The starting design is a helical minibinder of 94 residues, and modelling finds no settled way for it to sit on its target, an EfeO-type cupredoxin-like domain-containing protein from Burkholderiales. All structures and binding effects here are computed predictions, not measurements.

Target sequence: MAAVLALGLYVSQAVAQESPVVSIKEFMFVPMSTTIKAGSTVTWKNLDDEAHSIIAEGGLFRSDALDQNGTFSFRFDKPGVYKVVCGLHPNMKETITVE

Starting binder: SEEERRVLKLKRKFIKEAMSILDELIEEELKKKGISGKKGKKKKKKLKRAILFLASKLQNETMEEIQNNPEEFDYEKALEKHKKFYKEQIERIL

Predicted complex (target, then binder):
């Protein structure tokens, strides 16, 4: 009886996937550090009128240059710490931590 | 911290000013070559992206200088170094 109820509770639990938005503004990633669960998708949106691009160090992904209001999304499936930079302004850095 | 915020503001100020200089230099050279209008805007955009790719090491070196010695950072000397580099790359490409 109790085991059947516990199994029903486990089945009803939804796995939440996060979809955070990282803004690019004033030559910064905002926020500069983001923590997500594996399976989450991050979306970057360029709010500057300067072009920016989104590049994972180590080559996991590389976006095209984003004009103002341009977006790029990537789903992170593996836990780890990912450093992300702008390819046009390499001083612009952020960290994505995937758990 | 307040110090980290101050350093970030200095980095942003420098980048914005360097981008303005690069824009002006590209516009001047395209005007000298008679390239204007929509074609001029497209060529400027492409050229700016190429120059920024070439300038990445110089930009990182400047950001490290700001990070390591913000109070002794020679802003105008660094800006002139970037301007000289941009002029050289524009002349080489155009």
């Amino acid at each position: 009886m109790a085991a059947v109820l516990a199994l029903g509770l486990y089945v009803s639990q939804a796995v939440a996937q996060e979809s955070p938005v990282v803004s690019i503004k004033e030559f910064m990633f905002v926020p500069m550090s983001t923590t997500i669960k594996a399976g989450s998708t991050v979306t970057w949106k360029n709010l500057d009128d300067e072009a920016h691009s989104i590049i994972a160090e180590g080559g996991l992904f590389r976006s095209d240059a984003l004009d103002q209001n341009g977006t790029f999304s990537f789903r992170f499936d593996k836990p780890g710490v990912y450093k992300v930079v702008c390819g046009l302004h390499p001083n612009m850095k952020e960290t994505i931590t995937v758990e | 911290s307040e110090e980290e915020r101050r350093v970030l503001k200095l980095k942003r100020k420098f980048i914005k000013e360097a981008m303005s200089i690069l824009d002006e230099l590209i516009e001047e050279e395209l005007k000298k070559k008679g390239i204007s209008g929509k074609k001029g805007k497209k060529k400027k955009k492409k050229l700016k992206r190429a120059i920024l790719f070439l300038a990445s090491k110089l930009q990182n070196e400047t950001m490290e200088e700001i990070q390591n010695n913000p109070e002794e950072f020679d802003y105008e000397k660094a800006l002139e170094k970037h301007k000289k580099f941009y002029k050289e790359q524009i002349e080489r490409i155009l």

Each mutant is made from the best design so far, called the reference, and compared with it. Substitutions are always in the binder.

## Mutant 1: L52Y

At first look, L52Y seems to hurt predicted binding. It puts a larger, aromatic side chain on the binder's second helix. Neither version docks reliably, so contacts cannot explain the loss, and Leu52 stays.

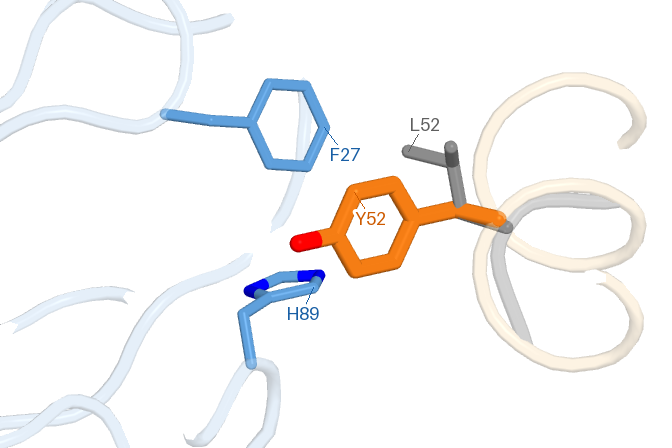
L52Y near target Phe27 and His89, with the old binder laid onto the new pose; the old side chain is gray, the new one orange and target residues blue. These views use one predicted model apiece and draw its polar contacts as dashes; the text goes by what most predictions agree on, which may be fewer bonds.

## Mutant 2: K45S+K48R

Modelled with the target, K45S+K48R is seemingly a weaker binder. The second helix loses one positive charge and has another reshaped. With the placement still uncertain, no particular contact can be blamed, and the pair is dropped.

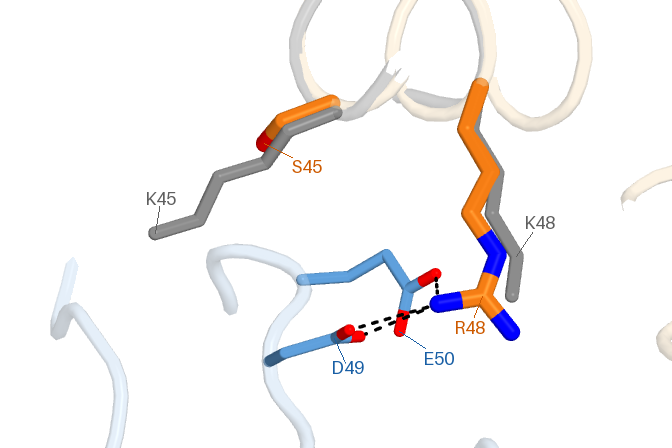
K45S+K48R near target Asp49 and Glu50, with the old binder laid onto the new pose.

## Mutant 3: K11N

Next to the reference, K11N is predicted to bind better. A defined pose appears, in which Asn11 on the binder's first helix hydrogen-bonds to target Asn91. A short amide can both donate and accept hydrogen bonds, and may suit this partner better than flexible, charged lysine. This mutant becomes the reference.

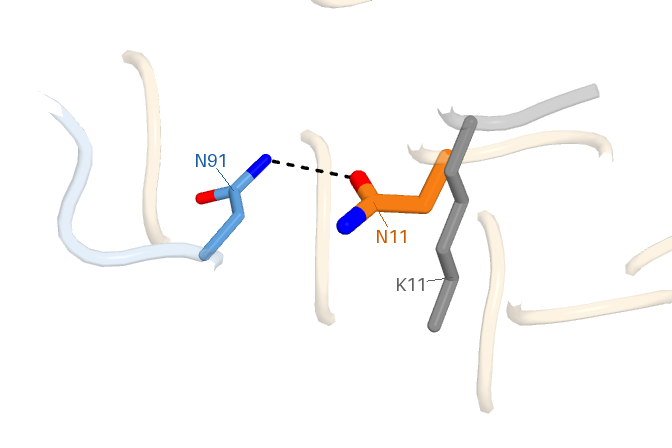
K11N beside target Asn91.

## Mutant 4: N11Q+K48E

N11Q+K48E seems to hurt predicted binding badly. In the reference, binder Asn11 bonds to target Asn91 and binder Lys48 forms a salt bridge with target Glu50; the mutant has no dependable pose. Glutamine may be too long, and glutamate would face a like charge, but these effects cannot be separated. Neither is kept.

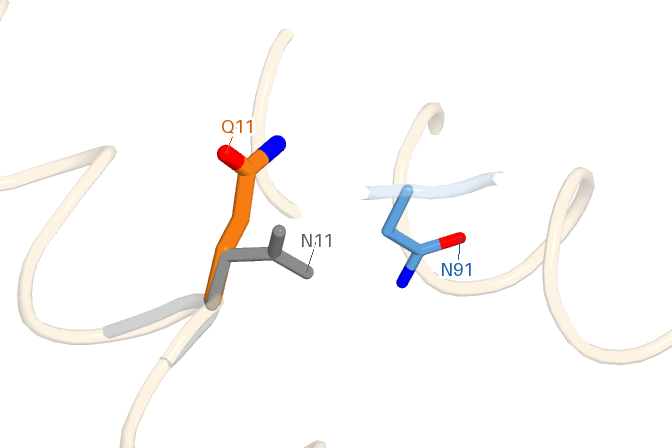
N11Q beside target Asn91, with the mutant laid onto the earlier pose.

## Mutant 5: R12N+M63H

In the modelled complex, R12N+M63H is seemingly no different as a binder. Binder position 12 trades packing against target Met28 for a hydrogen bond to the backbone of target Glu26, while binder Leu8 takes up the Met28 contact. Binder His63 rests against target Asn91 as methionine did, but the hydrogen bond from binder Asn11 disappears. Gains and losses may cancel, and the reference stands.

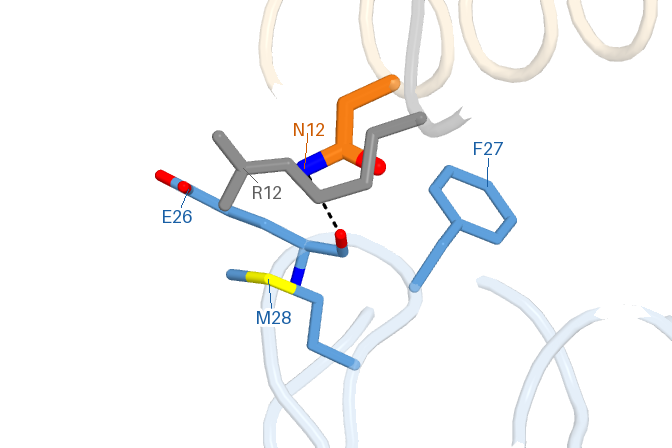
R12N with target Glu26, Phe27 and Met28.

## Mutant 6: K45A+K48R

Against the reference, K45A+K48R is predicted to bind far worse. Binder Lys45 and Lys48 form salt bridges with target Asp67 and Glu50, respectively, and without them docking becomes uncertain. Alanine cannot pair with an acid, while arginine keeps the charge but alters its reach. Either could contribute, and both lysines stay.

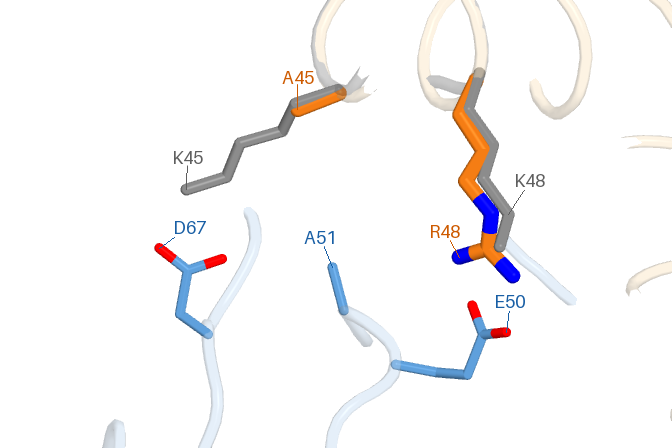
K45A+K48R near target Glu50, Ala51 and Asp67, with the mutant laid onto the earlier pose.

## Mutant 7: L52I+Q59Y

L52I+Q59Y appears to weaken computed binding sharply. Binder Leu52 only grazes target Leu88 and His89, whereas binder Gln59 hydrogen-bonds to the backbone of target Leu88 and lies against target Pro90. The mutant finds no clear placement and is discarded. A bulky tyrosine may be unable to reproduce the amide's bond, and beta-branched isoleucine may suit the helix less well.

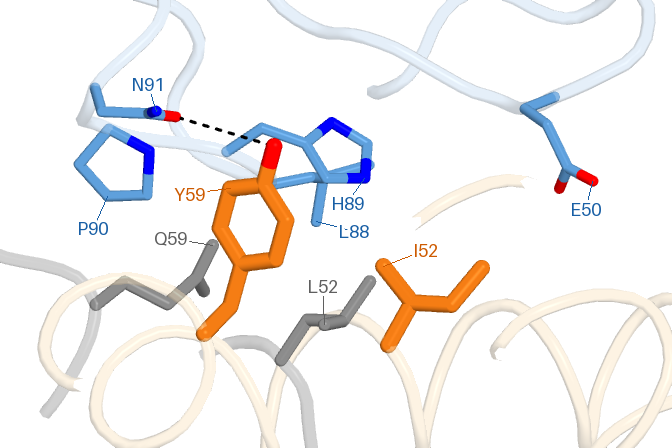
L52I+Q59Y with target Glu50, Leu88, His89, Pro90 and Asn91.

## Mutant 8: I15L+R49V

Modelled on the target, I15L+R49V is seemingly a stronger binder. Binder Leu15 packs against target Phe27, as isoleucine did. Binder Val49 keeps arginine's contact with target Leu88 but gives up target Ala65 and a salt bridge to target Asp67. That bridge is evidently dispensable, and a better nonpolar fit at either position may explain the gain. Both substitutions are carried forward.

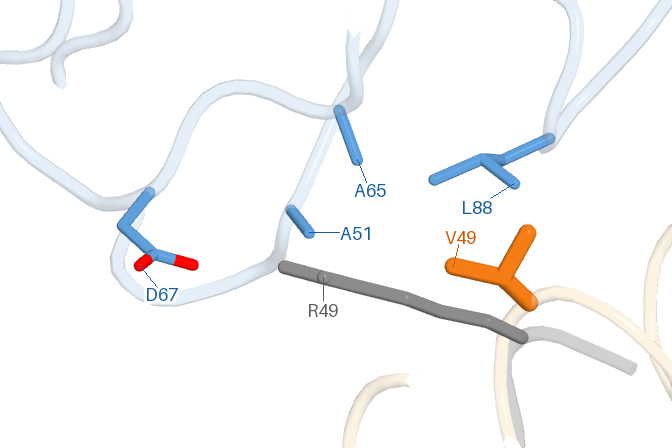
R49V with target Ala51, Ala65, Asp67 and Leu88.

## Mutant 9: R12Q+L52Q

Compared with the reference, R12Q+L52Q is expected to bind worse. Both binder positions keep their packing and add hydrogen bonds, Gln12 to the backbone of target Glu26 and Gln52 to target His89. Further contacts form with target His89 and Pro90, but binder Val49 leaves target Leu88. The new bonds may not repay the cost of taking polar groups out of water. The pair is dropped.

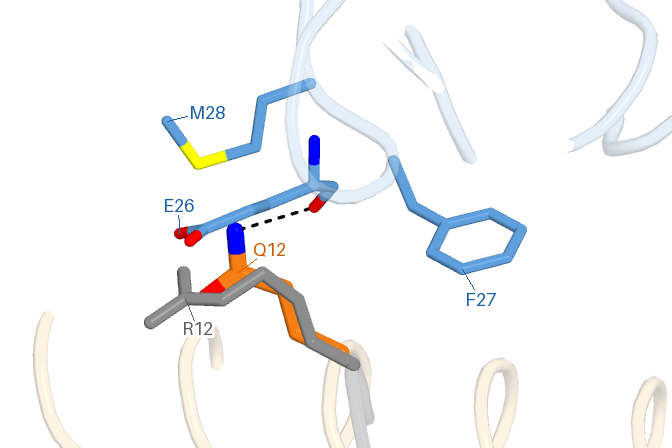
R12Q with target Glu26, Phe27 and Met28.

## Mutant 10: M19R+K45R

M19R+K45R seems to damage predicted binding severely. In the reference, binder Met19 lies against target Phe27 and Glu50, and binder Lys45 pairs with target Asp67. The mutant no longer docks convincingly and is set aside. Arginine may be too large and polar for methionine's place, or may distort the salt bridge despite conserving its charge.

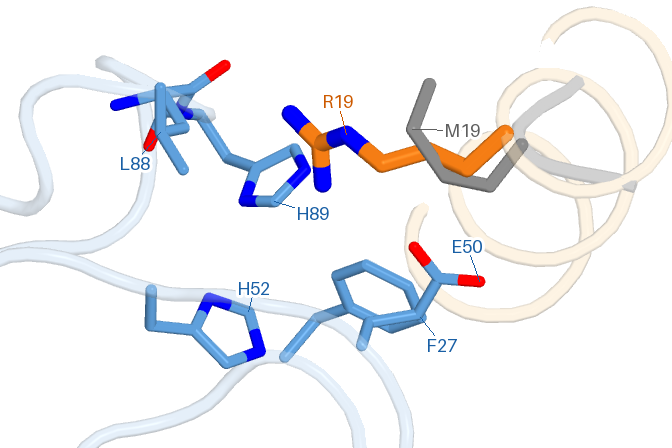
M19R near target Phe27, Glu50, His52, Leu88 and His89, with the mutant laid onto the earlier pose.

## Mutant 11: F53L+P70I

In the modelled complex, F53L+P70I is seemingly a far stronger binder. Leu53, on the binder's second helix, packs against target Leu88, where phenylalanine made no lasting contact. Binder Leu15 also reaches target His89, and binder Gln59 gains a backbone hydrogen bond to target Asn91. The smaller leucine may let the helices seat better. Binder loop position 70 has no consistent target contact before or after, but could act through the fold. Both substitutions enter the reference.

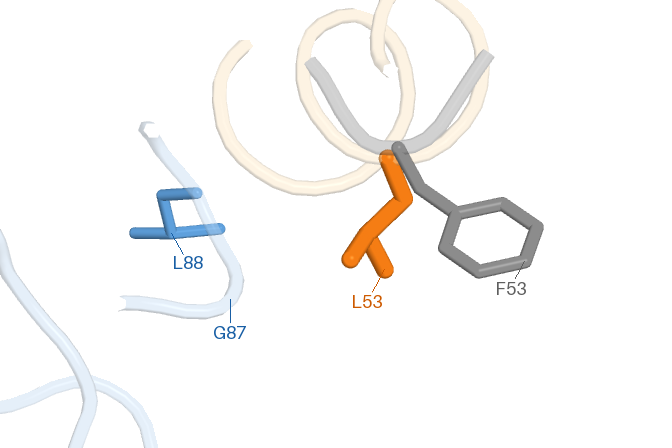
F53L with target Gly87 and Leu88.

## Mutant 12: M19L+S56I

Next to the reference, M19L+S56I is predicted to bind far worse. Binder Met19 packs against target Phe27 and Glu50, and binder Ser56 just brushes target Pro90; replacing them leaves the pose unresolved. Leucine lacks methionine's reach, and isoleucine may crowd the target loop. Neither is retained.

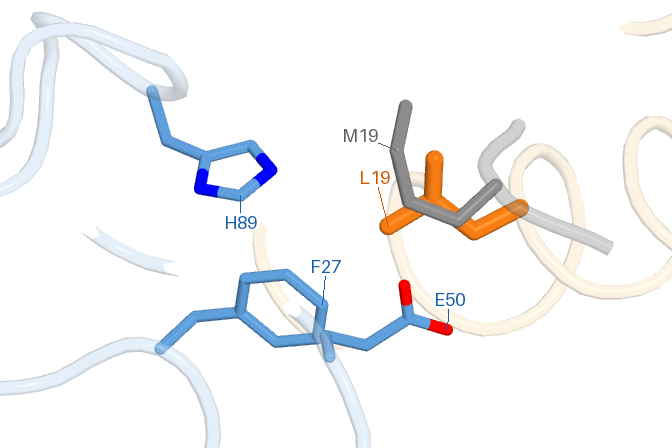
M19L with target Phe27, Glu50 and His89.

## Mutant 13: K31A

K31A seems neutral for predicted binding. Neither lysine nor alanine at this site on the binder's first helix makes sustained contact with the target, which fits the lack of effect. The reference keeps Lys31.

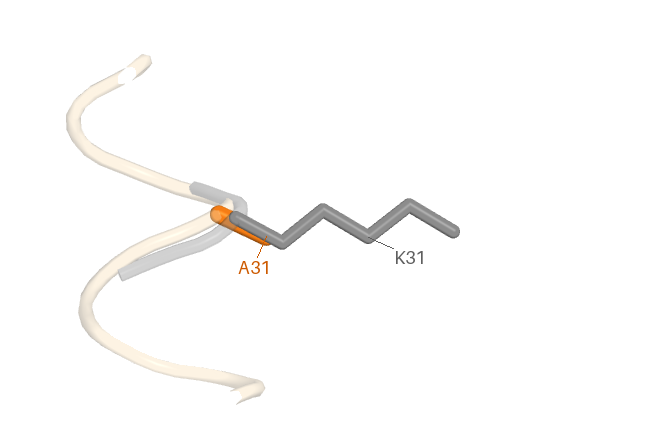
K31A, with no target residue close enough to draw.

## Mutant 14: R12F+M19L

Modelled with the target, R12F+M19L is seemingly a much weaker binder. Binder Phe12 keeps target Glu26 but shifts from target Met28 to Phe27, while binder Leu19 retains methionine's partners. Binder Asn60 gains target Pro90, and binder Leu15 loses target His89. The new ring may disturb the packing around Phe27, though leucine could share the blame. The reference stands.

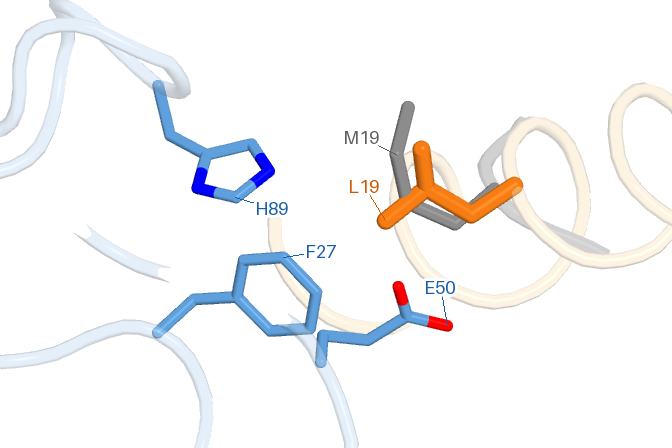
M19L beside target Phe27, Glu50 and His89.

## Mutant 15: R12F+K48R

Against the reference, R12F+K48R is expected to bind far worse. Binder Phe12 again moves from target Met28 to Phe27, and binder Leu15 again loses target His89. Binder Arg48 fails to keep lysine's bridge to target Glu50. Binder Lys16 gains bridges to target Asp49 and Glu50, and binder Asp23 no longer sits near the like-charged Glu50, but this apparently cannot compensate. Both substitutions are dropped.

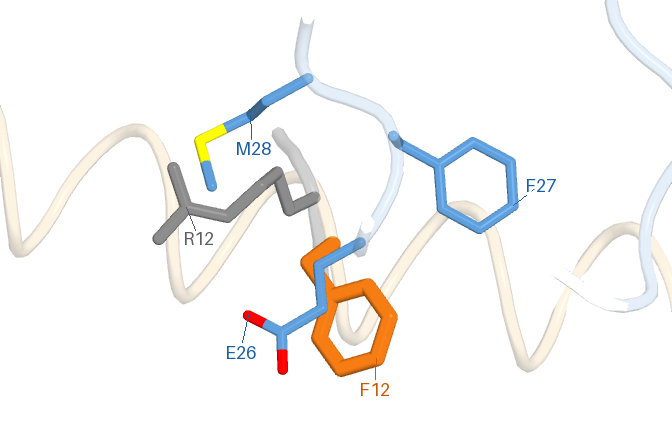
R12F with target Glu26, Phe27 and Met28.

## Mutant 16: K16R+K39E

K16R+K39E seems to help predicted binding. Binder Arg16 lies against target Phe27, as lysine did, and binder Asn60 gains a hydrogen bond to target Asn91. Arginine's flat guanidinium group may suit the aromatic ring. Binder position 39 has no stable target contact in either form, though glutamate could ease repulsion in its lysine-rich stretch. The pair is carried forward, with the credit unresolved.

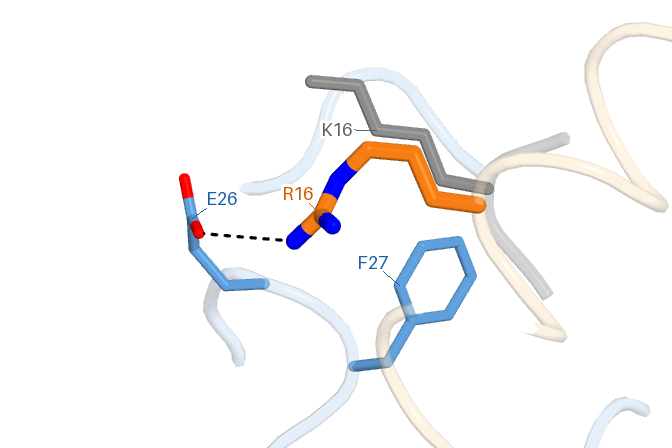
K16R with target Glu26 and Phe27.

## Mutant 17: I35V+K38E

In the modelled complex, I35V+K38E appears to bind about equally well. Binder position 35 lies in a loop and position 38 in the second helix, and neither engages the target steadily before or after. The reference is unchanged.

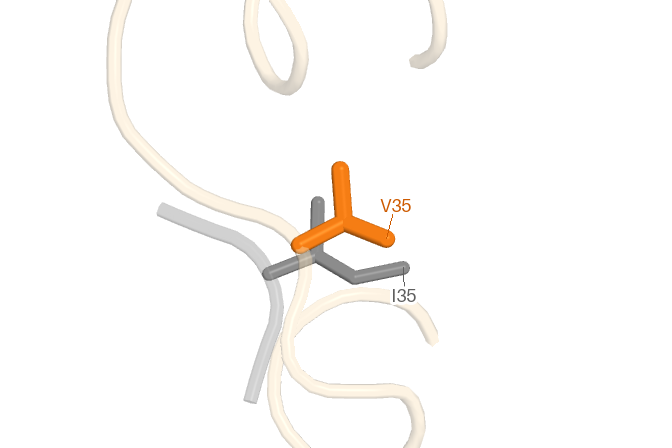
I35V, with no target residue near enough to show.

## Mutant 18: K45E

Compared with the reference, K45E is predicted to bind far worse. Binder Lys45 packs against target Asp67 and forms a salt bridge with it; with glutamate, no reliable pose remains. This single substitution isolates the position, and the likely cause is that attraction becomes repulsion. Lys45 stays.

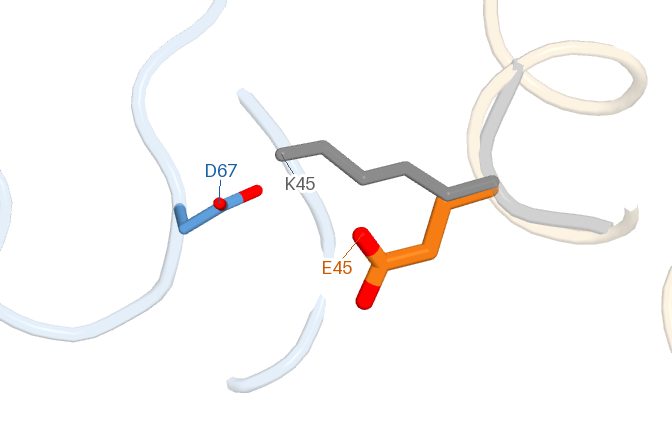
K45E beside target Asp67, with the mutant laid onto the earlier pose.

## What the target wants

The best design is mutant 16, which carries K11N+I15L+K16R+K39E+R49V+F53L+P70I. It has a confidently modelled interface and is predicted to bind far better than the start.

Final binder: SEEERRVLKLNRKFLREAMSILDELIEEELKKKGISGKEGKKKKKKLKVAILLLASKLQNETMEEIQNNIEEFDYEKALEKHKKFYKEQIERIL

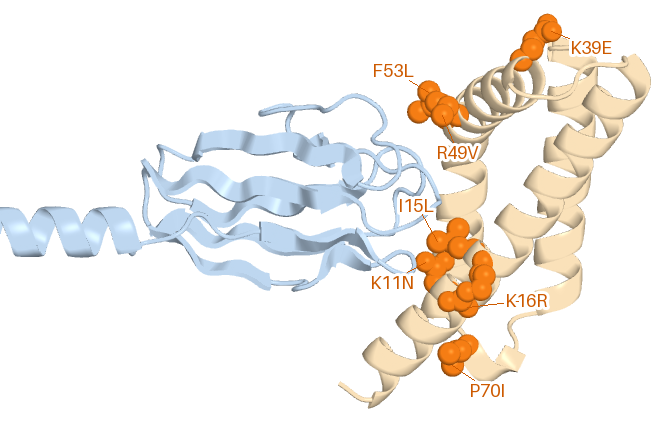
The whole final complex, with the target pale blue, the binder pale orange and side chains that differ from the start as orange spheres.

The predictions favor two helices covering the target's Phe27 and Leu88. On the binder's first helix, Arg12, Leu15, Arg16 and Met19 surround Phe27 with aliphatic or long, flexible side chains, while Leu8 meets target Met32. On its second, Val49, Leu52 and Leu53 supply modestly sized nonpolar groups for Leu88.

Around this packing, the predictions favor lysines at binder positions 45 and 48, facing target Asp67 and Glu50; the evidence is most direct for Lys45. Binder Gln59 and Asn60 provide hydrogen bonds to the target loop from Leu88 to Asn91, and binder Met63 adds packing there. Binder Asn11 helps establish a pose, although its hydrogen bond is absent from the final interface.

The predictions argue against an acid at binder position 45 and, in the starting design, tyrosine at 52. Replacing binder Met19, Lys48 or Gln59, or introducing Phe12, Gln52 or Ile56, also accompanies weaker computed binding, though only in paired substitutions. A conserved charge or an added hydrogen bond does not guarantee a favorable prediction: the side chain's shape must also suit its place.